# Shaping a nanobody against an SCP2 domain

The binder covers a mostly helical surface of an SCP2 domain-containing protein from a Candidatus Lokiarchaeota archaeon, where hydrophobic side chains lie among polar and charged ones. It is a nanobody with three binding loops, CDR1 to CDR3.

Target: MAEKPKKKKKRARGFAGVIAKQLEPINNNPKFQERYKDEKFKILLNAKDGRYAALIKVDNGKLEVDGIKNQPKENLSQEELEWDGFLELKTDDFFKMAMGEISTLGMIRRLIFRQMKIKGTKYVQQLDKLFKYLEP

Starting nanobody: QVQLVETGGGLVQPGGSLKLSCAASGSIDIFLGLGWYRQAPGKQRELVATMIGESFTISEDSVKGRFTISRDNAKNTVYLQMNSLKPEDTAVYYCNAESYLFGGRMYWGQGTQVTVSS

Structure prediction before any mutation:
């Protein structure tokens, strides 16, 4: 069987580019490599007001981030991308959340008013743990 | 440890402008978040504006359109241009740097006083 043709990957842009640039260096951290050596999962982060979602792929001690066009919405489907966790909100809200600038009540309000969407919470919770491997 | 030093505060009339500077003792391109907080008398410290990476800016609604954040990586300096100043902007302004999202180390400057009064 001939090798499947591979789509040439474009460097991630915008929101996905920031996520990739910040996270991919954890691949050089031996603690990350060991902790995630038997893990395989994907987390999709969609900045609703941007053009590219970030697909974070963790596979046996390696991490990769792809940029995925967020229109049409079918591009982001679980069937297409096989993600395990999904987080969707505006760019500003994502960074405010990540900086600790959104209270518990503020998070609840965003869920109720559909300003924030989460699926696969167990996997989305890995996001902050992954970022901690950027500390030397 | 990185040190952050603010300059540019002062007394200004309503409608006036000020430009704050924050000089870092080392390279600022290692920080994910670079920005400004403020604390008015009797109030909690609040976010004013911050740059995330080099592409995104977050600002509080009350300062949007009036305050602009920028950076000069060669000088390891972040700036806050404040226009159309109001008495409500009176506060101590603090430079802030955050190394990584989700609980990264935060660094703070000493603060610079901005007073907007007739």
């Amino acid at each position: 069987m001939a090798e499947k043709p591979k789509k040439k990957k474009k460097r991630a842009r915008g929101f996905a580019g920031v996520i990739a640039k910040q996270l991919e260096p954890i691949n050089n951290n031996p603690k990350f490599q060991e902790r995630y050596k038997d893990e395989k999962f994907k987390i999709l982060l969609n900045a609703k007001d941007g053009r590219y979602a970030a697909l974070i792929k963790v596979d046996n001690g390696k991490l990769e981030v792809d940029g995925i066009k967020n229109q049409p919405k079918e591009n982001l489907s679980q069937e297409e991308l096989e993600w395990d966790g999904f987080l969707e909100l505006k760019t500003d809200d994502f960074f405010k959340m990540a900086m600790g600038e959104i209270s518990t009540l503020g998070m609840i309000r965003r869920l109720i008013f559909r300003q924030m969407k989460i699926k696969g919470t167990k996997y989305v919770q890995q996001l902050d743990k992954l970022f901690k491997y950027l500390e030397p | 440890q990185v040190q952050l030093v603010e300059t540019g505060g002062g007394l200004v009339q309503p409608g006036g402008s000020l430009k704050l500077s924050c000089a870092a003792s080392g390279s600022i391109d290692i920080f994910l978040g670079l920005g400004w907080y403020r604390q008015a008398p009797g109030k909690q410290r609040e976010l004013v504006a911050t740059m995330i990476g080099e592409s995104f800016t977050i600002s509080e609604d009350s300062v949007k359109g009036r305050f602009t954040i920028s950076r000069d990586n060669a000088k390891n300096t972040v700036y806050l241009q404040m226009n159309s100043l109001k008495p409500e902007d009176t506060a101590v302004y603090y430079c802030n740097a955050e190394s990584y999202l989700f609980g990264g180390r935060m660094y703070w400057g000493q603060g610079t006083q901005v007073t907007v009064s007739s």

Residues are numbered sequentially along each chain, not by an antibody scheme. Every structure and change in binding here is a computed prediction, unconfirmed by measurement. Each candidate carries edits to the best nanobody so far, the parent sequence, and is compared with it.

## 1. S55D, S99L, L101I, G104E

This candidate is more likely to bind, by the model, and becomes the parent sequence. In CDR2, Asp55 hydrogen-bonds to the backbone of target Gly14, where serine had no steady contact. In CDR3, Ile101 keeps leucine's packing on target Phe95, loses Phe94, Ala98 and Phe131, and gains packing and a backbone hydrogen bond with Gln22. Binder Leu99 and Glu104 contribute little direct contact. The new polar bonds may help, but no edit is isolated.

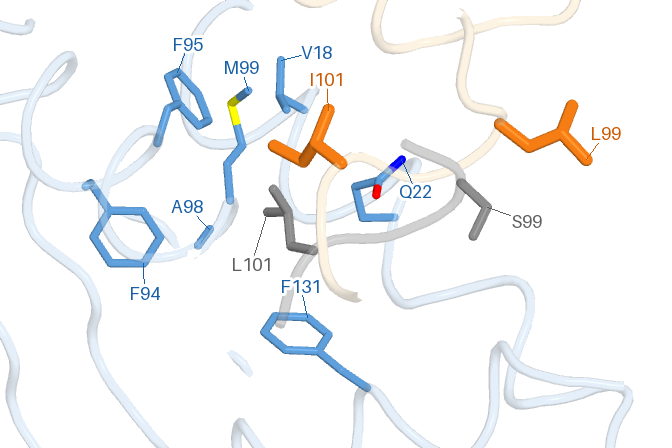
L101I and S99L near target Gln22, Phe95 and Phe131, with old side chains gray, new ones orange and target residues blue. The close-ups each come from a single predicted structure, whose polar contacts are dashed; the text counts only contacts that most of the models share.

## 2. I52L

The model finds this candidate far less likely to bind. Ile52 in CDR2 packs against target Val18 and Phe95, whereas the leucine version has no reliable placement. The two residues are isomers, so shape probably matters here beyond hydrophobicity.

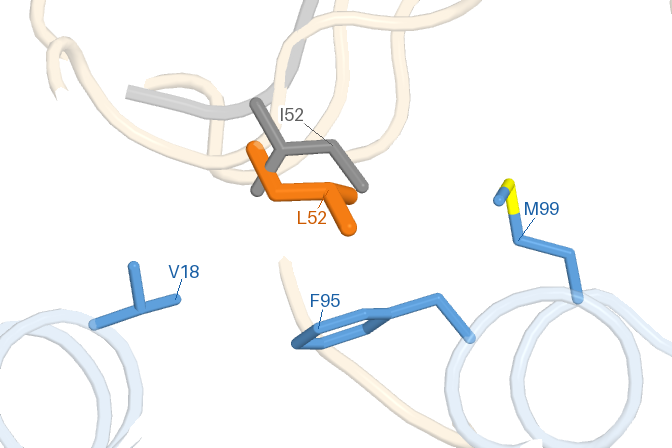
I52L beside target Val18, Phe95 and Met99.

## 3. F102L

Predicted binding becomes much less likely. Phe102 in CDR3 lies against target Gln22, Ala98 and Phe131; with leucine, the model cannot settle on a complex. Leucine may fit this spot poorly in this parent sequence, which need not mean that a ring is essential.

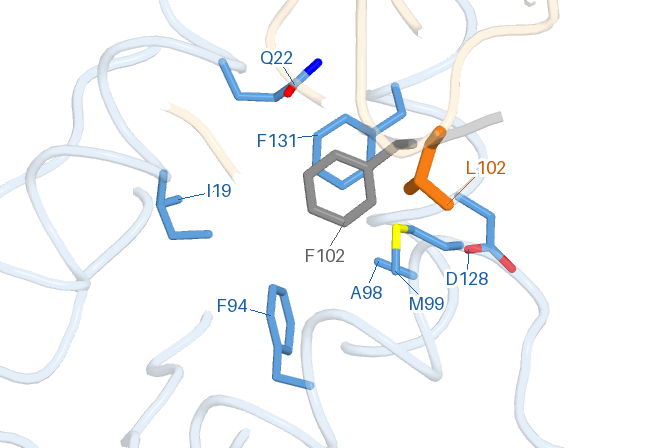
F102L among target Gln22, Ala98 and Phe131.

## 4. F56V

With valine, the nanobody is far less likely to bind, by the model. Phe56 in CDR2 spans target Gly14, Phe15, Val18, Thr91 and Phe95. The candidate yields no dependable pose, plausibly because valine is too short to cover that patch.

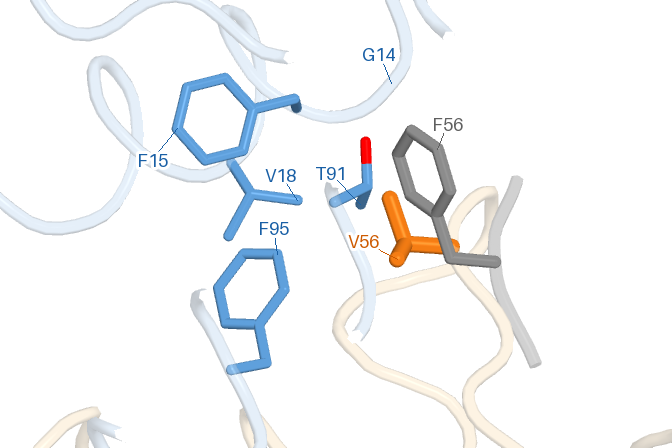
F56V against target Gly14, Phe15, Val18, Thr91 and Phe95.

## 5. L32G, F56Y, I58Y, F102A

The modelled likelihood of binding drops sharply. The edits alter CDR1's Leu32, which rests on target Gln22, CDR2's Ile58, which rests on target Asp92 and Phe95, and both binder phenylalanines just discussed. Without a trustworthy complex, the contacts cannot single out a cause.

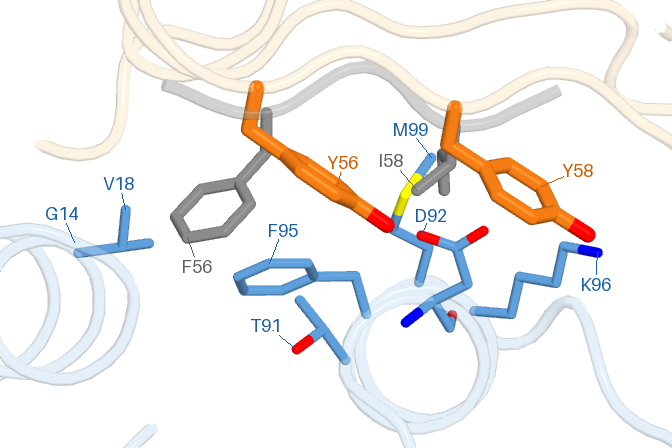
F56Y and I58Y, laid onto the parent sequence's pose, near target Thr91, Asp92, Phe95 and Lys96.

## 6. T57N, Y100A, I101V, F102Y

This combination is much less likely to bind, by the model, and its placement is uncertain. Binder Thr57 only grazes target Asp92, but Tyr100 packs on target Gln22 and Leu134. Shrinking it and Ile101 while adding a hydroxyl at 102 may disrupt CDR3 packing.

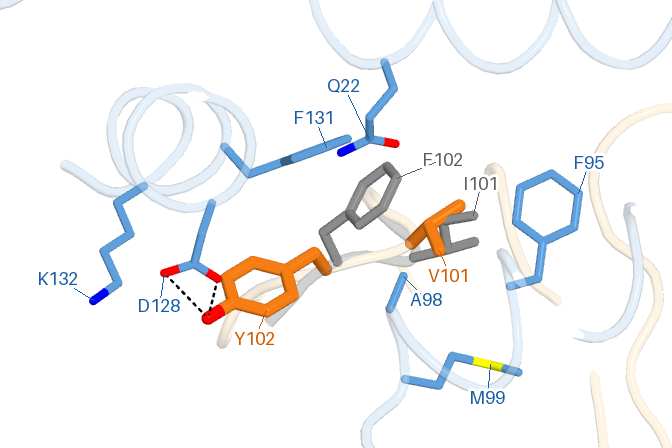
F102Y and I101V near target Gln22, Phe95, Ala98 and Phe131.

## 7. E98R

The model rates this candidate more likely to bind, and it becomes the parent sequence. Glu98 in CDR3 has no steady contact, whereas arginine packs on target Met99, probably through its long hydrocarbon stem. Reversing the charge might also suit an acidic neighborhood, though no salt bridge appears. Binder Leu47 leaves target Met99, and binder Glu104 gains a backbone hydrogen bond with target Glu135.

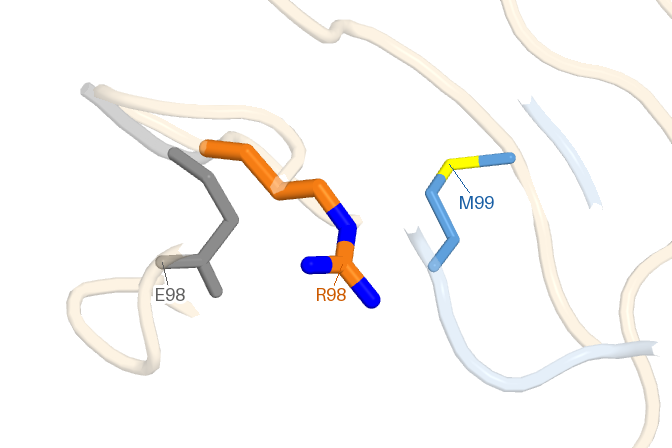
E98R beside target Met99.

## 8. L32K, T57Y, F102M, G103V

This candidate is about as likely to bind, by the model, so the parent sequence stays. Binder Lys32 loses leucine's packing on target Val18 and Gln22, and Tyr57 finds no steady partner. Flexible Met102 keeps target Gln22, Phe94 and Phe131 but loses Ala98 and a backbone hydrogen bond. Binder Val103 adds packing on target Leu134 and Glu135, so gains and losses may cancel.

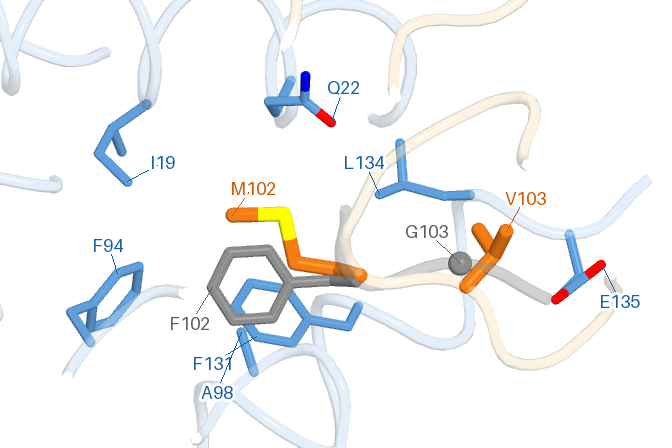
F102M and G103V near target Phe94, Phe131, Leu134 and Glu135.

## 9. F56I, Y100K, I101L, F102M

Binding is less likely in the prediction. Binder Ile56 keeps most of the ring's partners but misses target Phe15. Lys100 gives up target Leu134, Leu101 trades target Ala98 and Met99 for Gln22, Phe95 and Phe131, and Met102 holds only target Phe131. Removing three rings together probably thins the packing too much.

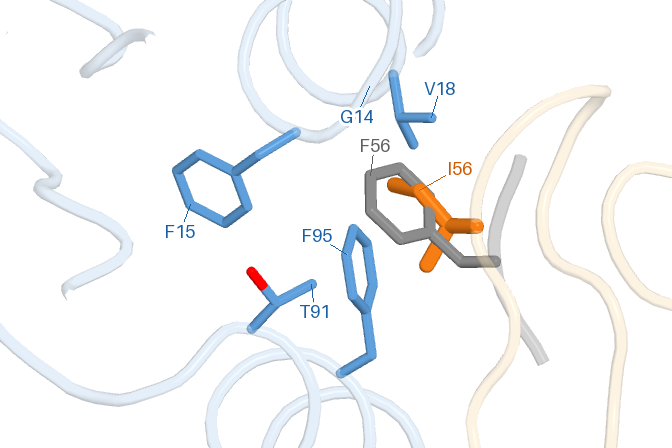
F56I against target Gly14, Phe15, Val18, Thr91 and Phe95.

## 10. L32G, F56Y

By the model, this pair makes binding more likely, and both edits are carried forward. Binder Gly32 exchanges packing on target Val18 and Gln22 for a backbone hydrogen bond to Gln22. Tyr56 leaves target Gly14, Phe15 and Val18, keeps Thr91 and Phe95, and hydrogen-bonds to Asp92, a natural partner for its hydroxyl. Binder Asp55 and Lys64 gain salt bridges to target Lys21 and Asp92, respectively.

Both edits also appear in candidate 5, suggesting that its trouble lies in the accompanying edits or the earlier background.

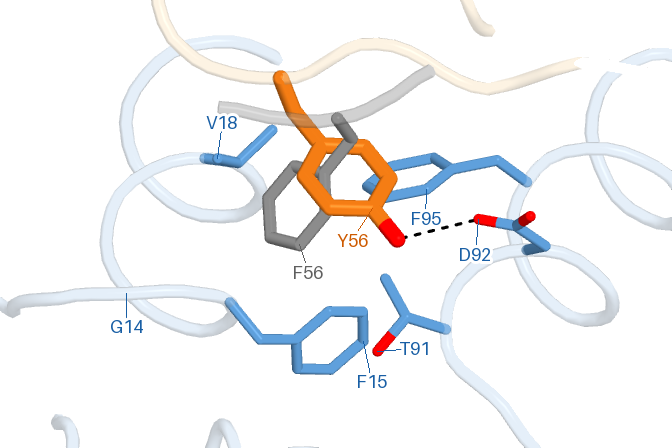
F56Y near target Thr91, Asp92 and Phe95.

## 11. T50S, Y56H, Y100V, G103K

This candidate is less likely to bind, by the model. In CDR2, Ser50 nearly loses threonine's contact with target Met99, while His56 keeps target Asp92 and Phe95 but drops Thr91. Binder Val100 swaps target Pro25 and Leu134 for Gln22, and Lys103 has no steady contact. Smaller side chains seem to cover less surface, and the salt bridge to target Lys21 also disappears.

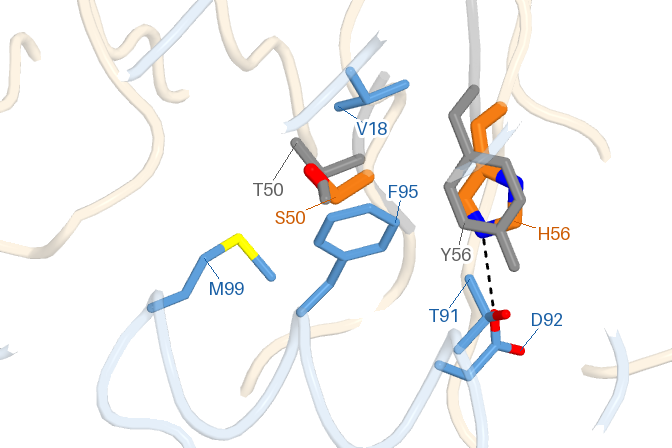
Y56H and T50S near target Thr91, Asp92, Phe95 and Met99.

## 12. I52F, I101L

The predicted chance of binding falls. Binder Phe52 keeps target Phe95 but trades Gln22 for Met99. Leu101 leaves target Met99 for Phe95, Ala98 and Phe131, and loses its backbone hydrogen bond to Gln22. The added packing apparently fails to offset the loss of that bond and of the salt bridge to target Lys21.

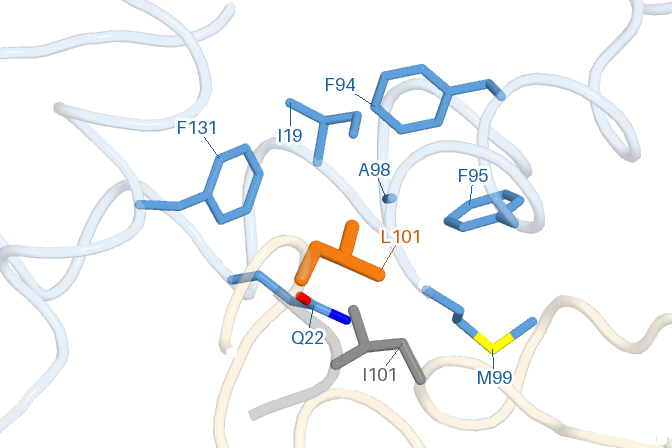
I101L among target Gln22, Phe95, Ala98 and Phe131.

## 13. T50L, I58H

The model judges this pair less likely to bind. Binder Leu50 packs on target Met99 as threonine does, and His58 adds target Lys96 to isoleucine's Asp92. These contacts do not explain the decline; losing the salt bridges to target Lys21 and Asp92 might.

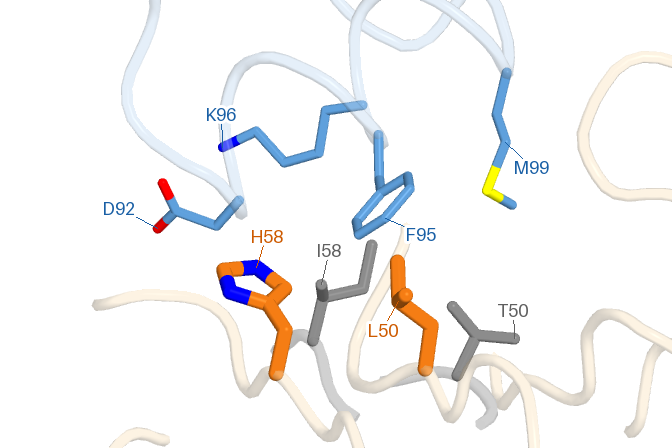
I58H and T50L near target Asp92, Lys96 and Met99.

## 14. Y100H, F102A

The modelled likelihood of binding is essentially unchanged, and the parent sequence stays. Binder His100 leaves target Pro25 but still packs on Leu134 and now hydrogen-bonds to its backbone. Ala102 retains only target Ala98 and Phe131 from a broad hydrophobic patch. Binder Ile101 spreads onto target Phe95 and Phe131, perhaps compensating. The ring at 102 is dispensable in this setting.

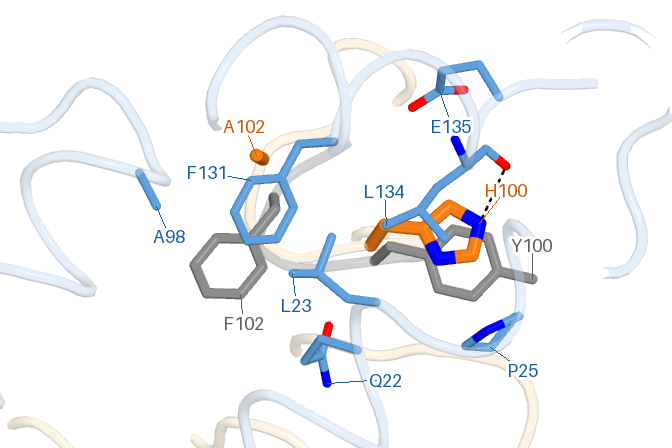
F102A and Y100H near target Ala98, Phe131 and Leu134.

## 15. D55F, I58R, Y100H, G103S

This candidate is more likely to bind, by the model, and all four edits are kept. The pose shifts. Binder Phe55 gives up the salt bridge to target Lys21 and covers Gly14, Phe15, Val18 and Thr91, much as Phe56 originally does. Arg58 leaves target Asp92 for a salt bridge to Glu101, despite packing against the like-charged Lys96.

Binder His100 packs on target Phe131, Leu134 and Glu135, hydrogen-bonding to Glu135 and the Phe131 backbone, while Ser103 only brushes Glu135. Binder Tyr37 and Leu47 lose target Glu101, and binder Glu60 comes close to that like charge. The benefit cannot be assigned to one edit.

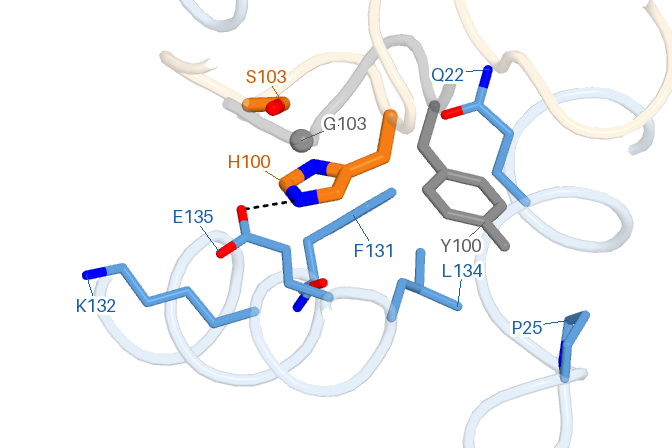
Y100H and G103S near target Phe131, Leu134 and Glu135.

## What this target wants

Candidate 15 is the best overall. By the model, it is far more likely to bind than the starting nanobody, and its interface is confidently predicted.

Final nanobody: QVQLVETGGGLVQPGGSLKLSCAASGSIDIFGGLGWYRQAPGKQRELVATMIGEFYTRSEDSVKGRFTISRDNAKNTVYLQMNSLKPEDTAVYYCNARLHIFSERMYWGQGTQVTVSS

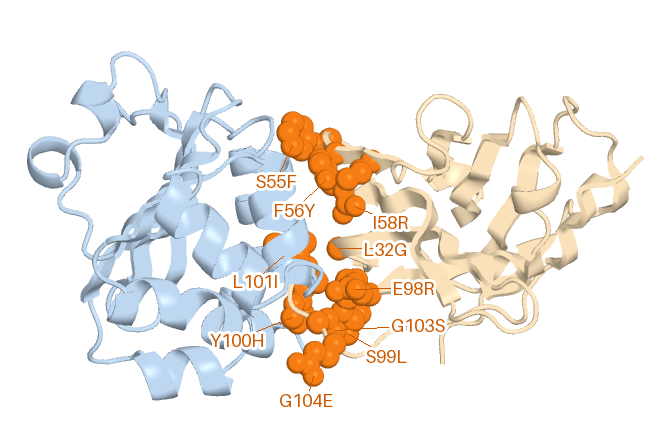
The final complex, with the target pale blue, the binder pale orange and side chains that differ from the start as orange spheres.

The predictions favor a hydrophobic center with polar partners around it. In the binder's CDR2, Ile52 rests on target Phe95, Phe55 covers target Phe15 and Val18, and Tyr56 combines ring packing with a hydrogen bond to target Asp92. In CDR3, Ile101 and Phe102 cover target Phe94, Ala98 and Phe131, while long Arg98 reaches target Met99.

Around that center, the favored design bonds to target Gln22 through the backbones of Gly32 and Ile101, and to target Glu135 through His100. Binder Arg58 and Asp29 pair with the opposite charges of target Glu101 and Lys21.

The clearest edits to avoid, in the backgrounds modelled, are I52L, F56V and F102L. The predictions also disfavor removing several rings at once. Position 102 tolerates methionine or alanine in some combinations, so each side chain is best judged together with its neighbors.